Designing a minibinder for an HTH arsR-type domain

This site mixes hydrophobic side chains with charged ones, so a binder has to cover greasy surface without cutting charges off from both water and a partner. The target is an HTH arsR-type domain-containing protein from the Microgenomates group, and the binder is a helical protein of 68 residues. Structures and outcomes here are computed, with every binding verdict drawn from a modelled interface and none from measurement.

Target sequence: MSFFLKILSEENRLRLLKELSKKENCVCDLVKSTKLSQSLISHHIADLKDFGLIKGREVGPRTYYSLTRKGQKVVQILGEVEV

Starting binder: EKSSAKDIIFEFLFKLVATMIKKAKKKKKLSPEQVLKKAKELYDVFSDDVDEDDAEEALESIIKEVEE

Co-folded model of the target and the binder:
């Protein structure tokens, strides 16, 4: 069904959450680790913030993203499935 | 007017749980009971953000898909 096909784009969001579980990342860090484009990552970051899964911390001209408590729980639950 | 924050989060959560179940079925590492438990844990994380009745209905639909 179409909702499963839409979930393929969700895999990129899950990759970003996994990287953010390791350490705080700015967008440039995520480009390097995931090899996704900067524009795609910025789009997903906006969605993840809207979902309450990540938060931003401004350091000068850059924003560093980290998991919220909800984001940490989501990553933990999904990591247990993928193992 | 615009979709509520609850509707947006519910759609995301439904897709997230469906993704988890699909991956679990492919790997066959988790029993159906374990998958259901994890699905309930995901909905519990967002319990303040989604309607409980809608979450129960979504879980029933997803359980049906897992059993196939």
């Amino acid at each position: 069904m179409s909702f499963f096909l839409k979930i393929l784009s969700e895999e990129n969001r899950l990759r970003l959450l996994k990287e953010l579980s390791k350490k705080e990342n700015c967008v440039c860090d995520l480009v390097k680790s995931t090899k996704l484009s900067q524009s795609l990552i910025s789009h997903h970051i906006a969605d993840l913030k809207d979902f309450g899964l990540i938060k931003g911390r401004e350091v000068g001209p850059r924003t560093y993203y980290s998991l919220t408590r909800k984001g940490q729980k989501v990553v933990q639950i999904l990591g247990e499935v993928e193992v | 007017e615009k979709s509520s924050a609850k509707d947006i989060i519910f759609e995301f959560l439904f897709k997230l749980v469906a993704t988890m179940i699909k991956k679990a079925k492919k790997k066959k590492k988790l029993s159906p009971e374990q998958v259901l438990k994890k699905a309930k844990e995901l909905y519990d994380v967002f319990s303040d953000d989604v309607d409980e009745d809608d979450a129960e209905e979504a879980l029933e639909s997803i359980i049906k898909e897992v059993e196939e």

Mutations are always in the binder, and target residues are marked as such. Each design is made from the running best and compared with it, beginning with the starting binder.

1. What does F12W+F14I+L16Q do in the first helix? Prediction: it weakens binding. In the starting design, F12 rests against target F51 and L53, F14 against target F3, and L16 against target L14 and L78. The variant cannot be placed reliably, so its contacts are unknown, but a polar glutamine plausibly suits those leucines poorly.

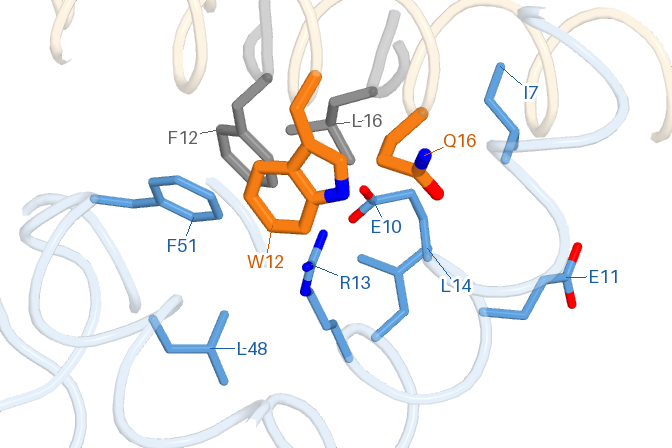
F12W and L16Q, laid onto the earlier design's pose near target L14 and F51, with old side chains gray, new ones orange and target residues blue. These views use one predicted model apiece and draw its polar contacts as dashes; a bond that most other predictions lack is treated as absent in the text.

2. How does K22S+E41I fare? Prediction: it binds much more weakly. K22 touches target F4, while E41 lies against target I77 and near the like charge of target E80. Isoleucine would remove that repulsion, but with no dependable model of the complex, the contacts leave the loss unexplained.

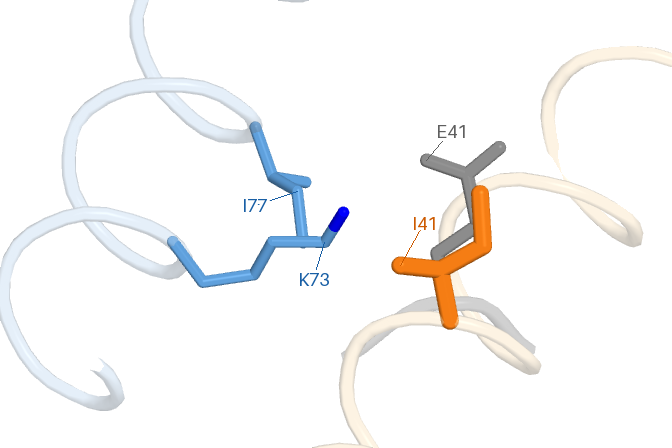
E41I beside target K73 and I77.

3. What follows from K29F+K38N+E65R? Prediction: the design ranks lower. K29 hydrogen-bonds to the backbone of target V83, K38 lies along target I77 and V81 and pairs with target E80, and E65 only grazes target F3. The new arrangement is uncertain, though a short, neutral asparagine could not keep the salt bridge.

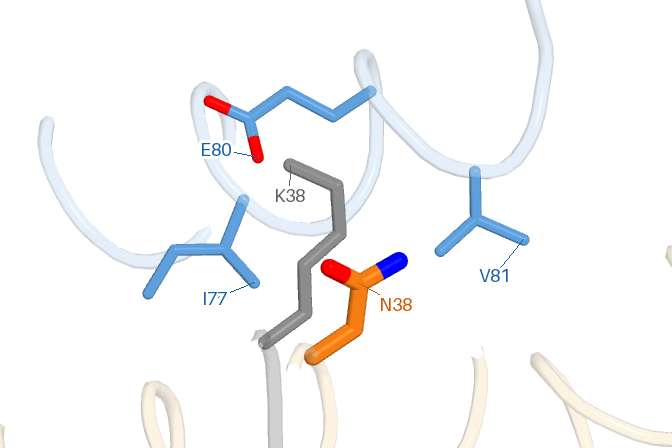
K38N beside target I77, E80 and V81.

4. What is the effect of I8R+K27Q? Prediction: it strengthens binding. R8 keeps isoleucine's contact with target F51 and adds salt bridges to target D47 and D50. Q27 retains lysine's hydrogen bond to the backbone of target E82 and settles against target V81 and E82. These gains seem to outweigh the lost links from K23 to target E82 and from K29 to target V83. This becomes the running best.

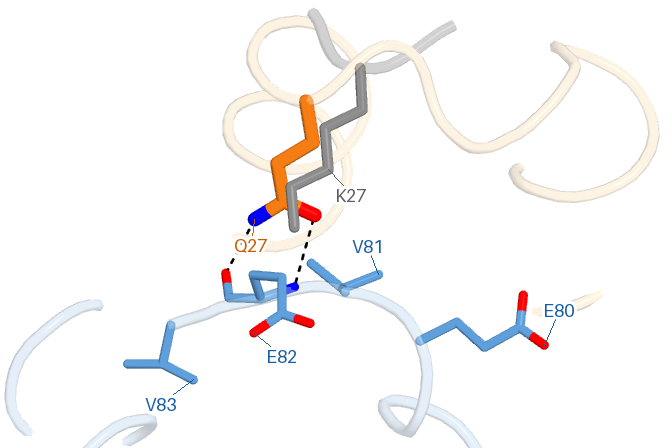
K27Q beside target V81, E82 and V83.

5. Where does A5K+K23L+E65D rank? Prediction: higher. A5 had no lasting contact, whereas K5 hydrogen-bonds to the backbone of target D50. L23 still touches target E11 and V83 and adds target V81, a natural partner for a nonpolar side chain. D65 gives up a contact with target F3. All three mutations are carried forward.

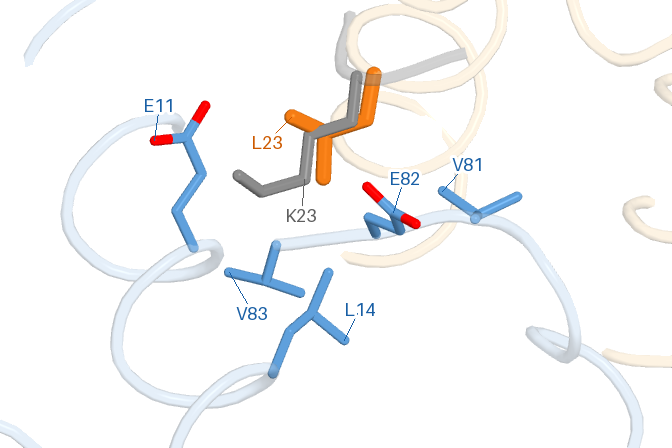
K23L among target E11, V81 and V83.

6. What happens with T19S+L42Q+V45S? Prediction: the combination is very damaging. T19 sits against target E10, E11 and L14, L42 against target V74 and I77, and V45 against target K70 and K73. No reliable placement emerges. Each replacement is more polar, which probably costs hydrophobic contact on both binding helices.

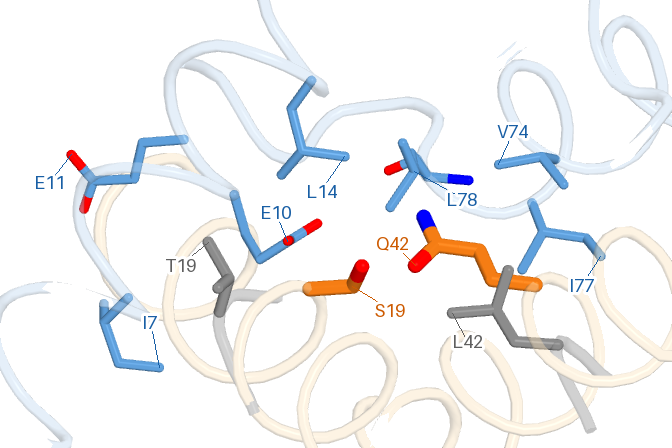
T19S and L42Q, laid onto the earlier design's pose near target E11, L14, V74 and I77.

7. How does A24P+E41S compare? Prediction: it ranks far lower. A24 only brushes target V81, and E41 leans on target I77. The variant's position is unresolved, but proline lacks the backbone NH that a helix needs and may distort the first helix.

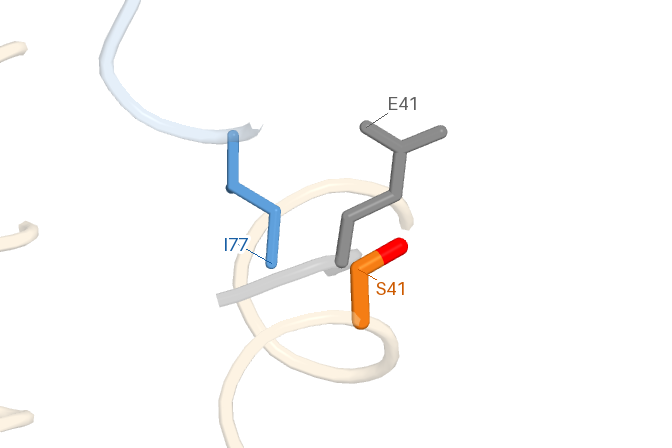
E41S beside target I77.

8. What comes of I9T+K22R+E56R? Prediction: it binds more tightly. T9 meets target F51 more fully than isoleucine did. R22 keeps the salt bridge to target E11 and now lies against that residue instead of target I7, while position 56 stays clear of the target. K38 also gains contact with target V81. Closer fit may explain the improvement, and this is the new running best.

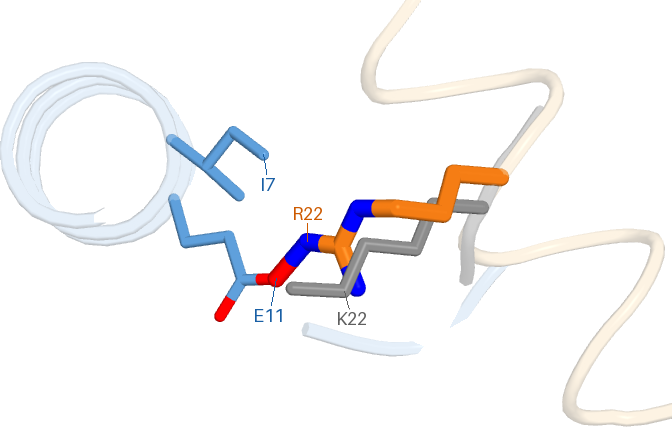
K22R beside target I7 and E11.

9. What does R8T+Q27A+K29N change? Prediction: binding weakens sharply. T8 touches target F51 but cannot form arginine's salt bridge to target D50, and K5 loses hold of that aspartate too. A27 and N29 both let go of target E82, although N29 finds the backbone of target E80. Polar anchors at both ends of the site appear to be lost together.

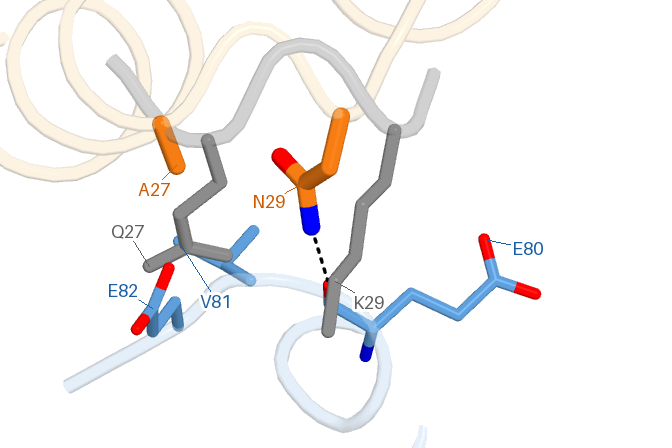
K29N and Q27A beside target E80, V81 and E82.

10. How does R22H+L23M+E41R perform? Prediction: it binds more weakly. H22, shorter and mostly neutral, touches target I7 and forfeits the salt bridge to target E11. M23 keeps target E11 but leaves target V81 and V83. R41 touches target I77 as glutamate did, so the first two changes are the likelier causes.

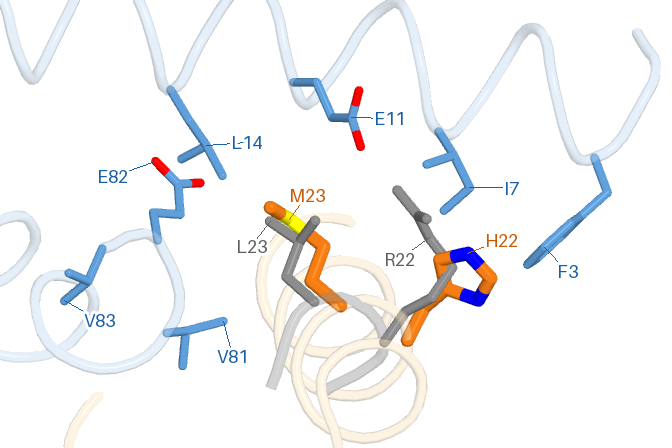
L23M and R22H near target I7, E11, V81 and V83.

11. What results from K15S+M20I+Q27H? Prediction: a far lower rank. S15 still touches target E10, though without lysine's complementary charge. I20 keeps target L78 but no longer reaches target V81, as the longer methionine did. H27 loses the backbone hydrogen bond to target E82, and K29 loses its salt bridge there, suggesting a looser grip on the target's tail.

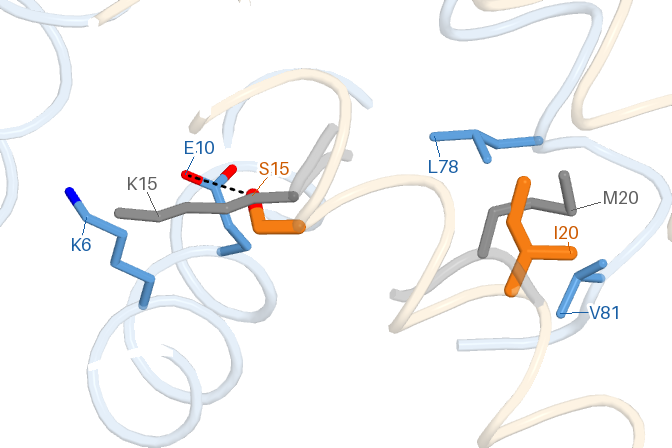
M20I and K15S near target E10, L78 and V81.

12. What about L23N+Q27S+K38Y? Prediction: it is strongly damaging. N23 gives up leucine's contacts with target E11, V81 and V83, and S27 no longer bonds to target E82. Y38 covers target I77, E80 and V81 and trades a backbone hydrogen bond at target I77 for a bond to target E80, which apparently does not compensate.

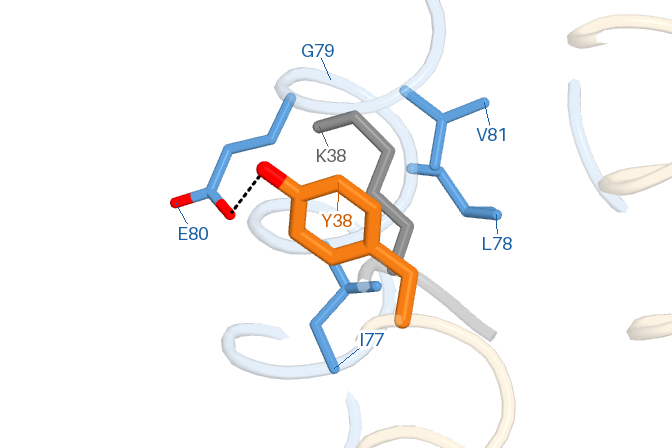
K38Y beside target I77, E80 and V81.

13. Where does L16F+M20I+K29Y land? Prediction: far lower. F16 extends leucine's contact with target L14 to target L17 and L78. However, I20 again falls short of target V81, and Y29 touches that valine in place of a salt bridge to target E82. Touching more hydrophobic residues is no guarantee of a better fit.

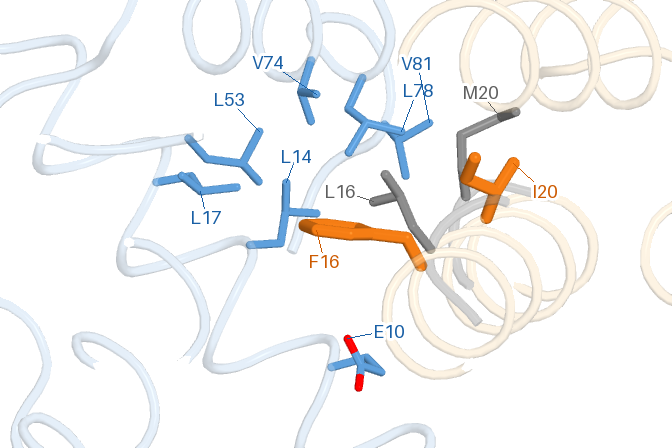
L16F and M20I near target L14, L17, L78 and V81.

14. What does T9L+M20Y+Q27Y do? Prediction: it greatly weakens binding. L9 keeps target F51, and Y20 keeps target L78 and V81. Y27 merely skims target V83, abandoning the hydrogen bond to target E82. K5 also loses its salt bridge to target D50, and K38 its bond to the backbone of target I77, so the bulkier side chains may shift the binder.

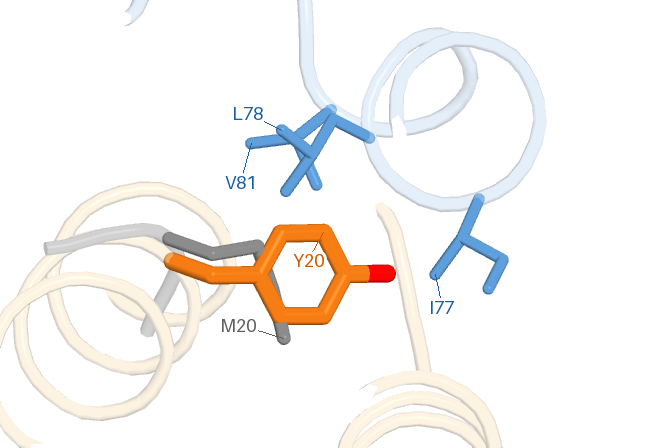
M20Y beside target I77, L78 and V81.

15. How does T9Q+L23Y+Q27Y turn out? Prediction: it binds far more weakly. Q9 still meets target F51. Y23 hydrogen-bonds to target E11 but leaves target V81 and V83, Y27 makes no lasting contact, and K5 separates from target D50. The new hydrogen bond seems a poor exchange for those losses.

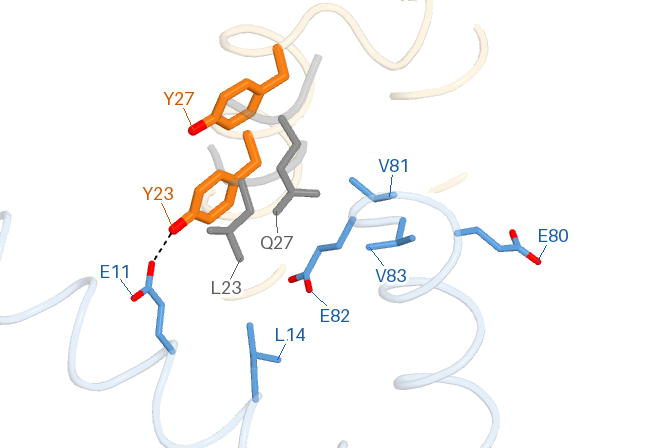
L23Y and Q27Y near target E11, V81, E82 and V83.

16. What is the outcome of F12L+L16Y? Prediction: the design ranks much lower. F12 spans target R13, F51 and L53, and L16 meets target L14. The variant has no trustworthy placement. Leucine may underfill the phenylalanine's space, while tyrosine brings bulk and a hydroxyl to a nonpolar patch.

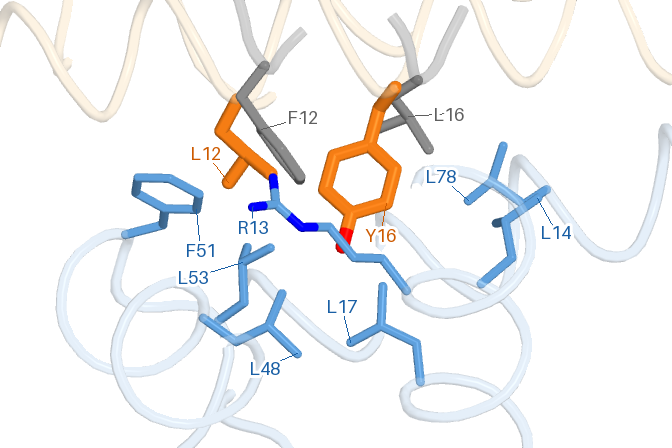
L16Y and F12L near target R13, L14, F51 and L53.

17. How does F12Y+L30R fare? Prediction: it is highly damaging. L30 has only glancing contact with target E80 and V81, whereas F12 lies against target R13, F51 and L53. The binding arrangement is again uncertain. The added hydroxyl may lack a partner there, though R30 could also be responsible.

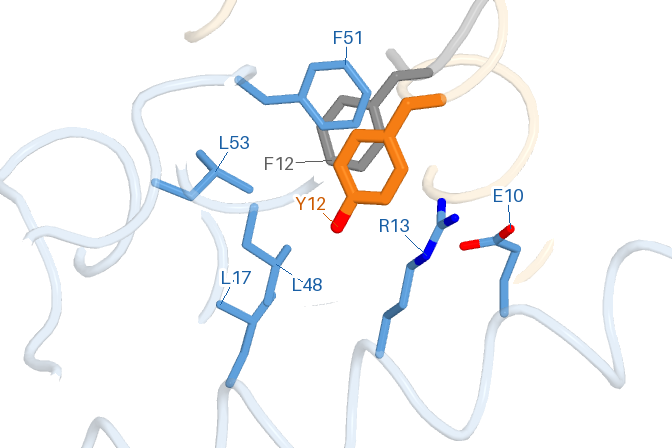
F12Y near target R13, F51 and L53.

The overall best is design 8, which carries A5K+I8R+I9T+K22R+K23L+K27Q+E56R+E65D. It is predicted to bind far more tightly than the starting binder, and its interface is modelled with confidence.

Final binder: EKSSKKDRTFEFLFKLVATMIRLAKKQKKLSPEQVLKKAKELYDVFSDDVDEDDAREALESIIKDVEE

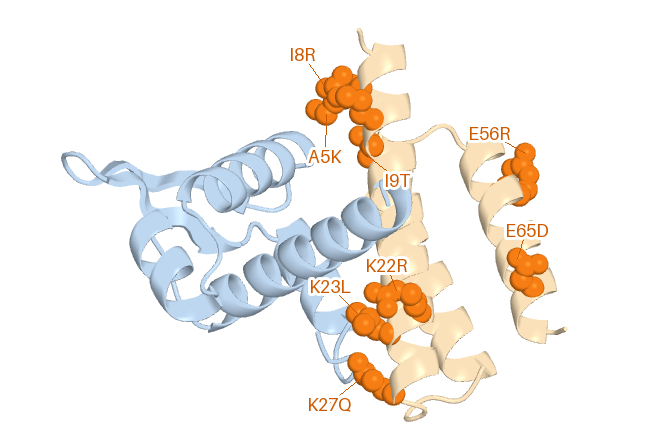
The final complex, with the target pale blue, the binder pale orange and side chains that differ from the start as orange spheres.

What does this target want from a binder? No mutation was tested alone, so preferences at single positions are inferences. The predictions favor a hydrophobic center: phenylalanine at 12 against target F51 and L53, leucine at 16 against target L14, methionine at 20 reaching target L78 and V81, and leucine at 23 against target V81 and V83. T9 and T19 fit alongside, and L42, V45 and F46 cover the target helix from K70 to I77.

Around that center, the predictions favor long polar side chains with partners: K5 and R8 for target D50, R22 for target E11, K29 for target E82, and D49 for target K70. Q27 and K38 hydrogen-bond to the backbone of target E82 and I77, respectively. The models argue against adding polarity to the center, resizing its side chains, putting proline in the first helix, or giving up these polar anchors.